# Fitting a minibinder to a bacterial acylphosphatase

A tyrosine sits just past a glycine-rich loop on the target, a bacterial acylphosphatase. From there the binding site spreads across two helices, where nonpolar side chains lie among charged ones. A 71-residue minibinder with three helices was varied against this surface.

The target sequence: MKGPDMKAIRCQIRGHVQGVGFRYSARERAADLGLTGWVRNISGGRVEVFAQGESGMVDVFVTWLHDGPTAARVDHVDEVPANVDQRFAAFEIRV

The starting binder: VKLTFREQLERLAFLLRNETDPRKKARIRKQIREVLRRQQAARPIPTPPDPDAPPEEREEWIREYGRRAYQ

Computed backbone of the complex, before any changes:
Amino acid sequence: MKGPDMKAIRCQIRGHVQGVGFRYSARERAADLGLTGWVRNISGGRVEVFAQGESGMVDVFVTWLHDGPTAARVDHVDEVPANVDQRFAAFEIRV
Amino acid sequence: VKLTFREQLERLAFLLRNETDPRKKARIRKQIREVLRRQQAARPIPTPPDPDAPPEEREEWIREYGRRAYQ
């Protein structure tokens, strides 16, 4: 059994994902899972997320990203590994 | 004695990480989504969107949480 693993991911989420409470739900979910990072709306109607923390909880969060909040329709999640960034002490909504 | 939502998620995350069969992984992900759904339903209603947020975000908050907020 491995000890605790930390990891970071960056995701871009496509579909009907803006204007549906995605960012607020993501912050709430990430806080429940003990993750830090950020979420923002980006051009093309997409949502971008950087999340980091315990590897299993990051995996749970990514699983949630494929669904999003009830009002969202998530068509695709592009996942890219990222480096842990100690500057983030919380999970925040960014502009 | 029931597991907390966090404990259930930790167990499912461990199983997911150690599973290699795509069909079994998909079933584990479905179980994770179900636990997350139950956790969300048990949560206190979240703070409404910032007044500066686009109006459609407030409307979606009402759609998602409004029944619970008005009961």

All structures and binding effects described here were computed, and none was measured. Each mutant carried one or two swaps and was compared with its parent, the best design up to that point. Swaps were carried forward only when a mutant became the new parent.

## The glycine-rich loop and the helical face

The first mutant changed binder Arg29 to Leu and Glu60 to Lys. The arginine, on the binder's second helix, had rested against target Thr63, and the glutamate, on the third, against the target's loop residues Gly19 and Val20. Predicted binding stayed about level. Leucine kept the threonine contact, which suggested that it needed no charge, while lysine shifted to target Gly21.

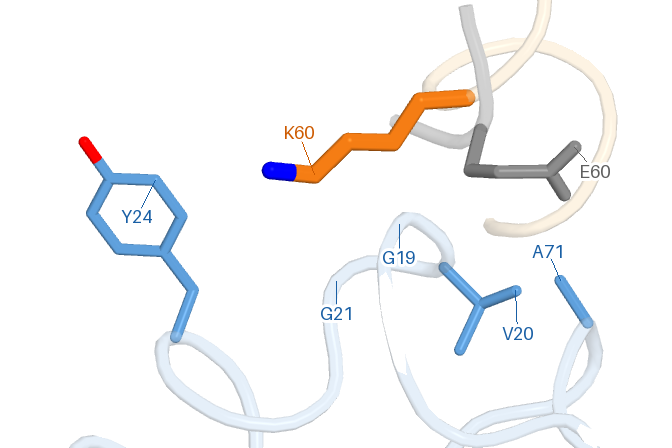
Binder Glu60 to Lys, with the old side chain in gray, the new one in orange, and target residues including Gly19, Val20 and Gly21 in blue. In every panel, a dashed line is a polar contact in that particular model; the text counts only contacts that most of the models share.

On the binder's first helix, Arg17 to Gln replaced a residue that had formed a salt bridge with target Asp5. The swap was predicted to boost binding, and this mutant became the parent. Glutamine hydrogen-bonded to Ser55 and Asp59 on a target helix. A smaller, neutral side chain may have fitted there more comfortably than a long, charged one.

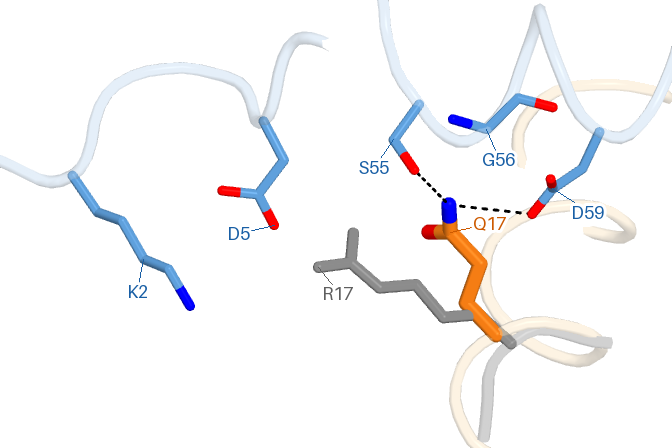
Binder Arg17 to Gln, with target Asp5, Ser55 and Asp59.

Next came Glu64 to Thr on the binder's third helix, where glutamate had touched target Thr70 and hydrogen-bonded to the backbone of Ala71. Modelled binding hardly moved. The shorter threonine found no lasting partner, so the glutamate's contacts probably contributed little in this parent.

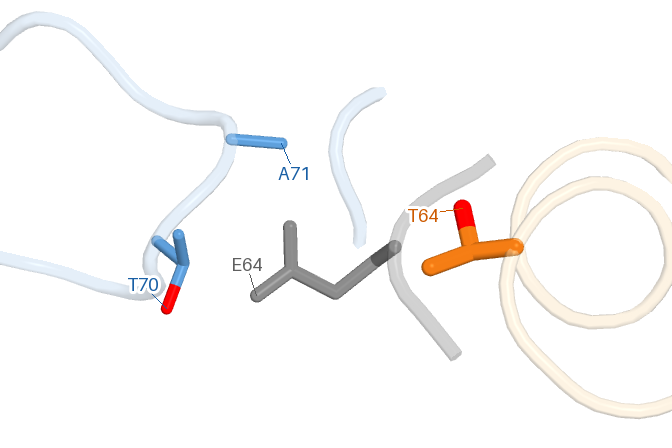
Binder Glu64 to Thr beside target Thr70 and Ala71.

## Around target Gly56, Met57 and Val60

Binder Leu9 to Ile was paired with Arg29 to Ser. The leucine, on the first helix, had leaned on target Val60, while the arginine only grazed target Thr63 in this parent. Together the swaps were predicted to diminish binding. Isoleucine touched target Met57 as well as Val60, and serine stayed marginal at Thr63. Elsewhere, binder Arg6 lost its contact with Met57, and binder Gln39 gained a hydrogen bond to target Asp32. Both new residues favor helices less than those they replaced, a possible cost that could not be assigned to either alone.

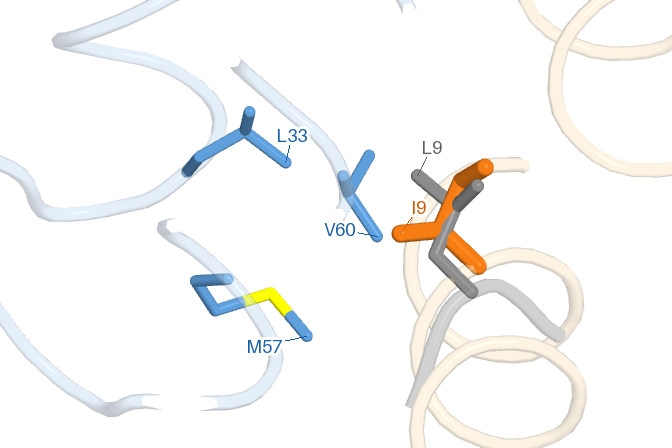
Binder Leu9 to Ile among target Leu33, Met57 and Val60.

Binder Arg6 to His altered a first-helix residue that lay against target Met57 and hydrogen-bonded to the backbone of Asp32. The prediction showed no appreciable change in binding. Histidine preserved the methionine contact without the hydrogen bond, which therefore seemed dispensable.

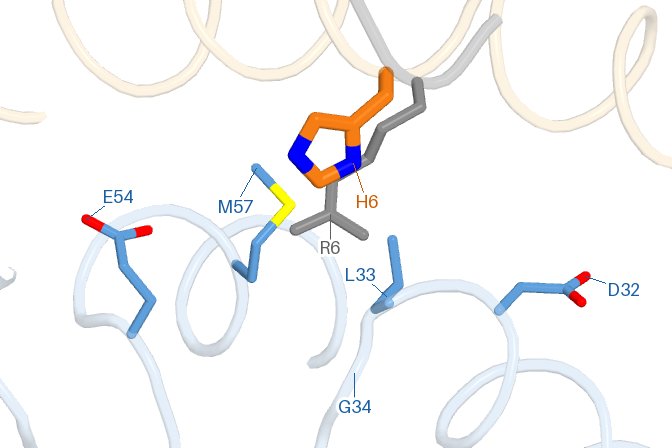
Binder Arg6 to His near target Asp32, Glu54 and Met57.

Another mutant combined binder Ala13 to Leu with Arg43 to His. The alanine sat on the first helix against target Gly56. The arginine, in a loop, lay along target Glu28 and formed salt bridges with it and Asp32, though it was also near the like charge of target Arg29. This pair was predicted to diminish binding sharply. The binder could not be placed reliably, leaving no new contacts to interpret. Leucine may have crowded the close approach that glycine allows, and the shorter, mostly neutral histidine may have forfeited the salt bridges.

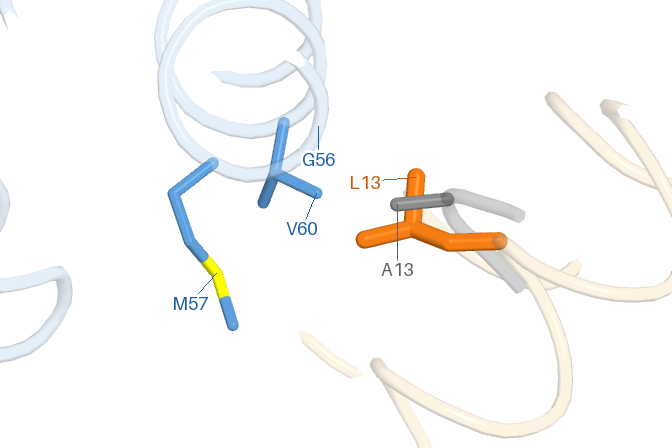
Binder Ala13 to Leu, with target Gly56, Met57 and Val60.

## Target Tyr24, Asp59 and their neighbors

Binder Glu60 to Ala shortened a side chain that had touched target Gly19 and Val20 and hydrogen-bonded to the Val20 backbone. A boost in binding was predicted, making this the new parent. Alanine settled against target Tyr24, and its neighbors on the third helix gained contacts too. Binder Glu56 paired with target Arg23, while binder Glu57 met Tyr24 and formed a salt bridge with target Arg27. Removing a long, charged side chain apparently let the helix sit better against the tyrosine, even at the price of a hydrogen bond.

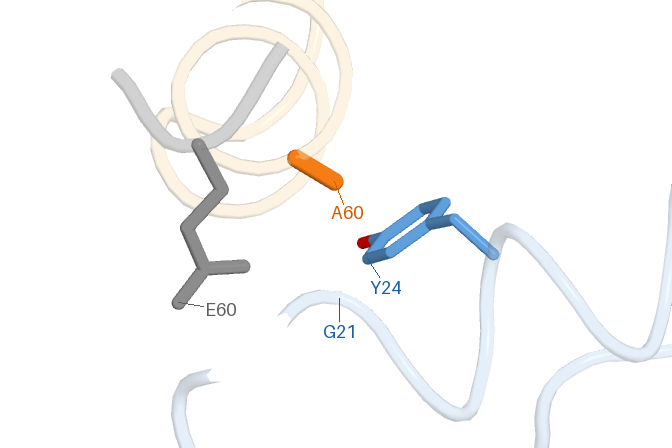
Binder Glu60 to Ala near target Gly21 and Tyr24, with the old binder laid onto the new pose.

Binder Leu9 to Ile returned, now alongside Gln17 to Leu. In the parent, Leu9 touched target Val60, and Gln17 hydrogen-bonded to target Ser55 and Asp59. Computed binding was much the same. Isoleucine again reached Met57 and Val60, while Leu17 only skimmed the target helix. Binder Arg6 lost its Met57 contact, and binder Arg63 its hydrogen bond to target Gly19. Unless the swaps offset each other, the earlier gain at position 17 may have owed more to removing arginine than to adding hydrogen bonds.

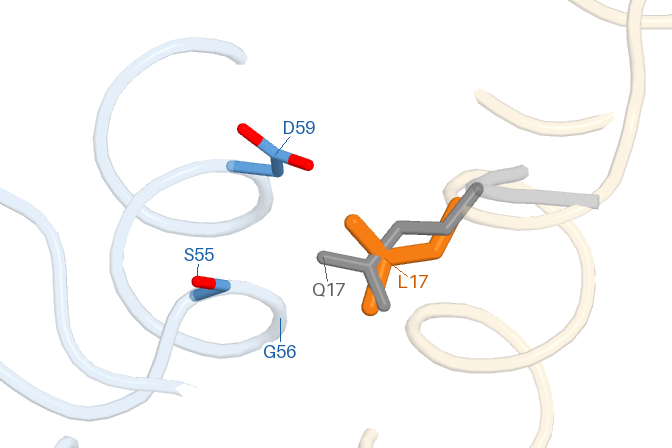
Binder Gln17 to Leu opposite target Ser55, Gly56 and Asp59.

With binder Glu56 to Leu, a nonpolar residue replaced the salt-bridge partner of target Arg23. This left predicted binding essentially unchanged. Leucine made only glancing contact with the arginine. The bridge was probably worth little, as often happens when water competes for both charges.

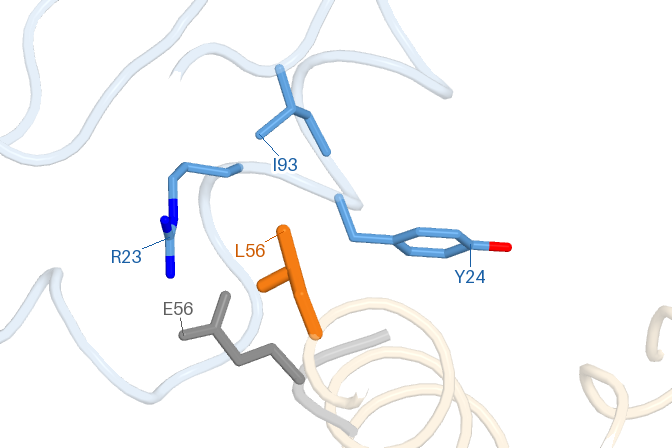
Binder Glu56 to Leu, with target Arg23 and Tyr24.

Binder Glu64 to Arg reversed the charge of a residue that by now just brushed target Ser25, Pro69 and Thr70. Binding was predicted to hold steady. Arginine reached target Tyr24, but binder Glu57 lost that ring, and the salt bridges to target Arg23 and Arg27 disappeared. The gain and the losses may have cancelled.

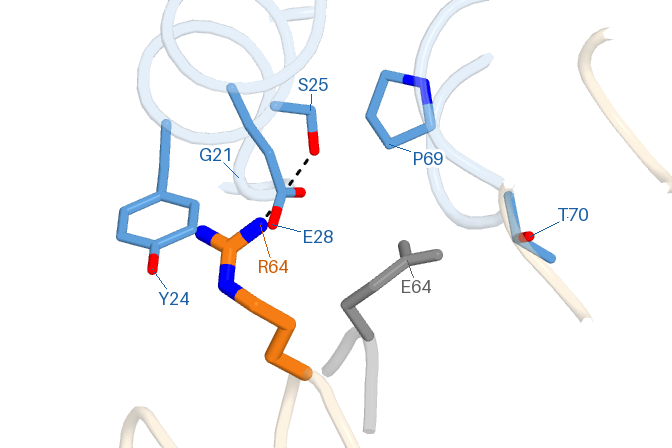
Binder Glu64 to Arg among target Tyr24, Ser25, Pro69 and Thr70.

The partner of target Arg23 changed again in binder Glu56 to Ile. Mutant and parent came out about even in modelled binding. Isoleucine lay against target Gly19, and binder Glu57 lost touch with Tyr24. Once more, the position seemed able to do without its charge.

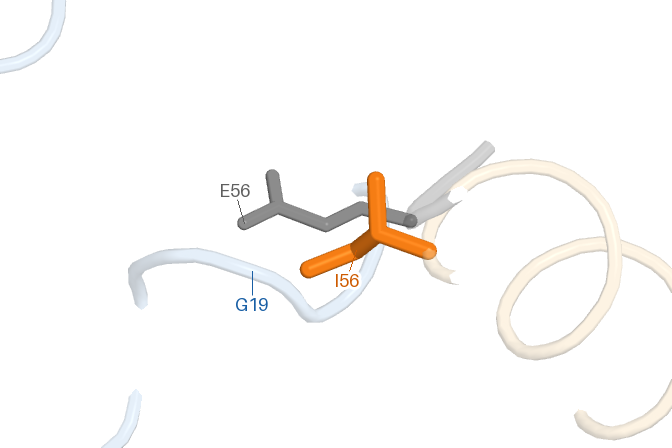
Binder Glu56 to Ile beside target Gly19, with the old binder superimposed on the new pose.

Binder Ala60 to Ile added bulk where alanine met target Tyr24. It made little difference to predicted binding. Isoleucine touched both Gly21 and Tyr24 on the target, while binder Glu57 gave up its bridge to Arg27. Since lysine had performed like glutamate, albeit in a double mutant, nonpolar character seemed more important here than small size.

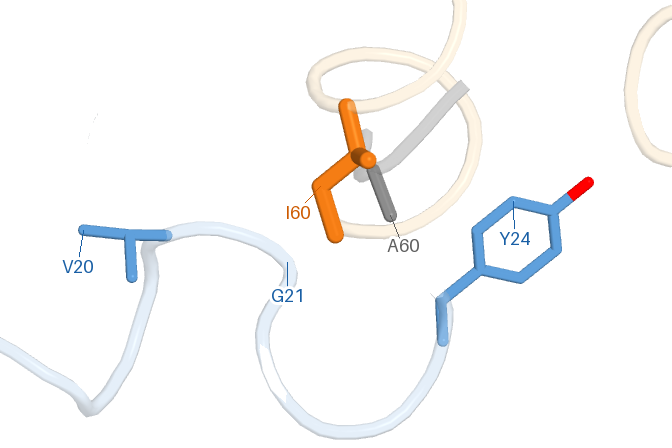
Binder Ala60 to Ile, with target Val20, Gly21 and Tyr24.

## Across the helices and out to the rim

Binder Ala13 to Trp came with Arg63 to Ser. Alanine had faced target Gly56, and the arginine, on the third helix, had touched target Val20 and hydrogen-bonded to the Gly19 backbone. The combination was predicted to diminish binding greatly. Tryptophan spread over target Gly56, Asp59 and Val60 and hydrogen-bonded to Asp59, while serine scarcely reached target Ala71. Binder Gln39 and Gln40 gained contacts, but Gln17 lost its hydrogen bonds and Leu36 no longer nestled against target Arg29. The large ring plausibly disturbed the fit between the helices, although the serine could have contributed too.

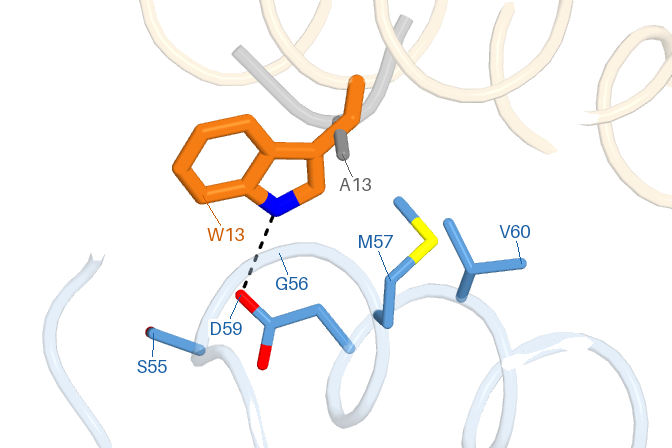
Binder Ala13 to Trp facing target Gly56, Asp59 and Val60.

On the binder's second helix, Arg37 to Lys kept the positive charge of a residue salt-bridged to target Asp67. No real shift in binding was predicted. Lysine held no consistent contact with the target, suggesting that this bridge was optional.

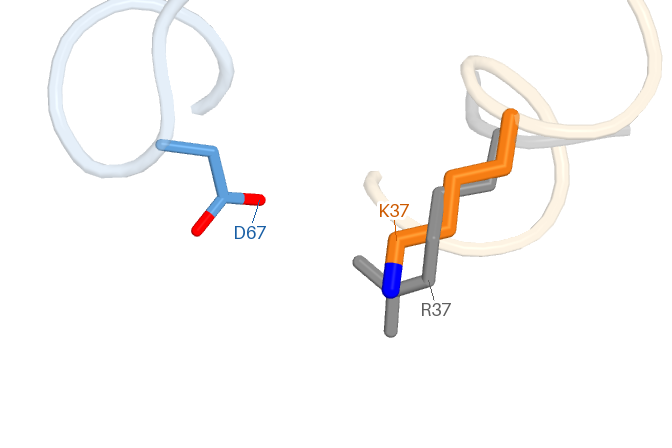
Binder Arg37 to Lys near target Asp67.

Binder Glu56 to Asp trimmed one carbon from the acid paired with target Arg23. Expected binding remained close to the parent's. Aspartate kept the salt bridge, but with acidic and nonpolar residues faring alike, the position appeared broadly tolerant.

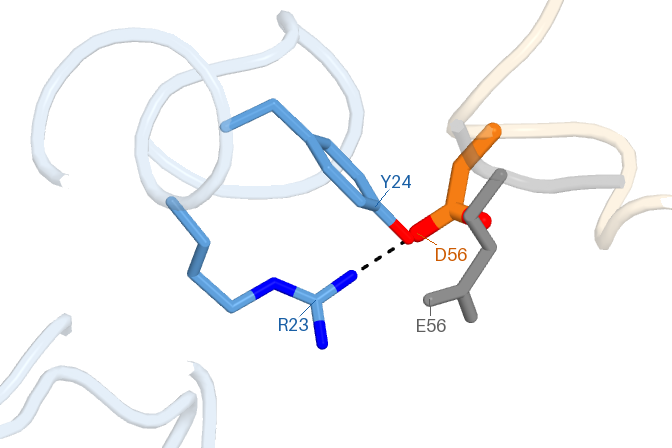
Binder Glu56 to Asp beside target Arg23 and Tyr24.

In a binder loop, Thr47 to Ser removed a methyl group from a residue with no persistent target contact. The swap was about neutral for predicted binding. Serine also stayed clear of the target, so there was probably little to gain or lose.

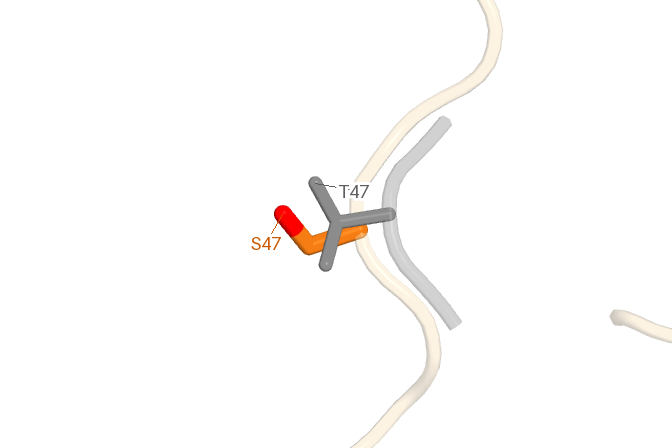
Binder Thr47 to Ser, with no target residue close enough to be drawn.

## Target Leu33, Arg29 and the Ala71 loop

Binder Leu9 to Phe was combined with Arg63 to His. Leucine had contacted target Val60, while arginine had reached target Val20 and the Gly19 backbone. These swaps were predicted to boost binding, and both passed into the new parent. Phenylalanine spanned target Leu33, Met57 and Val60, a nonpolar patch well suited to a broad ring. Histidine rested on target Ala71, and neighboring binder Glu64 gained a contact with target Pro69 and hydrogen bonds to the side chain and backbone of Thr70. Fuller coverage of the patch, a better-seated third helix, or both could explain the result.

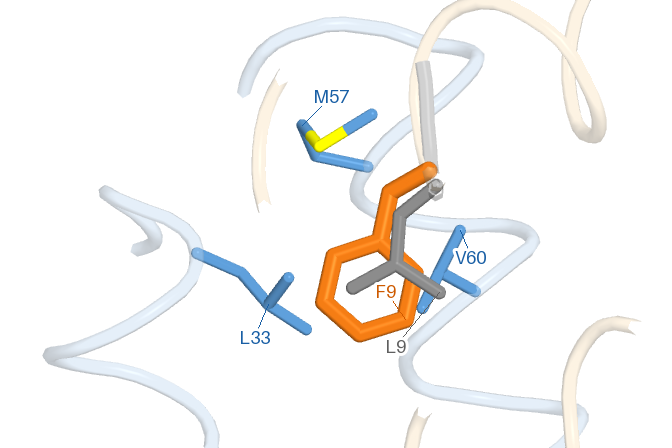
Binder Leu9 to Phe, with target Leu33, Met57 and Val60.

Binder Gln39 to His was then paired with His63 to Arg. The glutamine, on the second helix, had hydrogen-bonded to target Arg29, and His63 had touched target Ala71. Predicted binding diminished steeply. His39 lay against target Asp32 without the bond to Arg29, while Arg63 stayed on Ala71. Binder Arg29 gained a contact with target Thr63 as binder Arg33 lost one. Binder Gln17 also lost its bond to the target's Ser55 backbone, and binder Arg43 its close fit against target Glu28. Because earlier parents had carried Arg63, losing the glutamine seemed the likelier cause, but neither swap was tested alone.

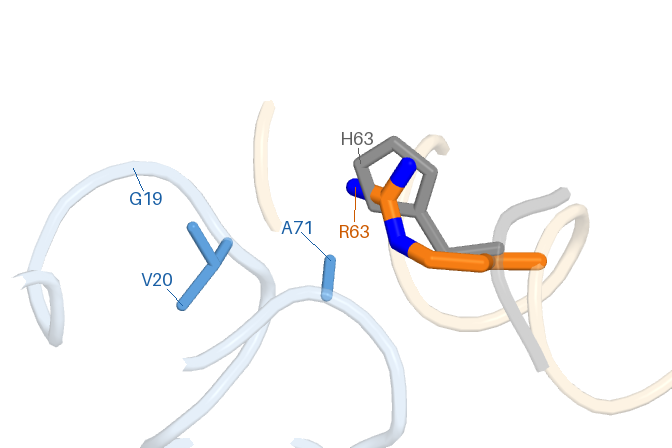
Binder His63 to Arg near target Gly19, Val20 and Ala71.

## The whole interface

The best design overall carried Leu9 to Phe, Arg17 to Gln, Glu60 to Ala and Arg63 to His. Together these swaps were predicted to boost binding greatly over the start, and the interface was modelled with confidence.

Its sequence: VKLTFREQFERLAFLLQNETDPRKKARIRKQIREVLRRQQAARPIPTPPDPDAPPEEREAWIHEYGRRAYQ

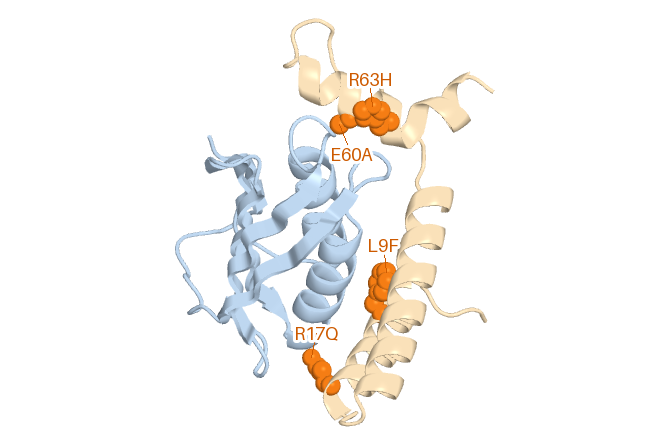
The whole final complex, with the target in pale blue, the binder in pale orange, and side chains that differ from the start as orange spheres.

The predictions favored a nonpolar center around target Val60. Binder Phe9 covered the patch extending to Leu33 and Met57, while binder Ile32 and Leu36, neither of them varied, reached target Thr63 and Trp64 respectively. Nearby, the preferred design kept a small alanine at binder position 13, opposite target Gly56, and a neutral residue at 17.

Around that center, the favored arrangement was polar: binder Gln39 met target Arg29, binder Arg43 met Glu28 and Asp32, and the unvaried binder Arg33 met Asp67. On the third helix, the predictions preferred a nonpolar residue at position 60, near target Gly21 and Tyr24. Histidine at binder position 63 belonged to the best design, though its contribution was never separated from that of Phe9. Binder positions 6, 37, 47, 56 and 64 tolerated the swaps tried.

The predictions argued against arginine at binder position 17 and long, charged side chains at 60. On the less direct evidence of double mutants, they also discouraged bulk at 13, histidine in place of Gln39 or Arg43, and the pairing of Ile9 with Ser29.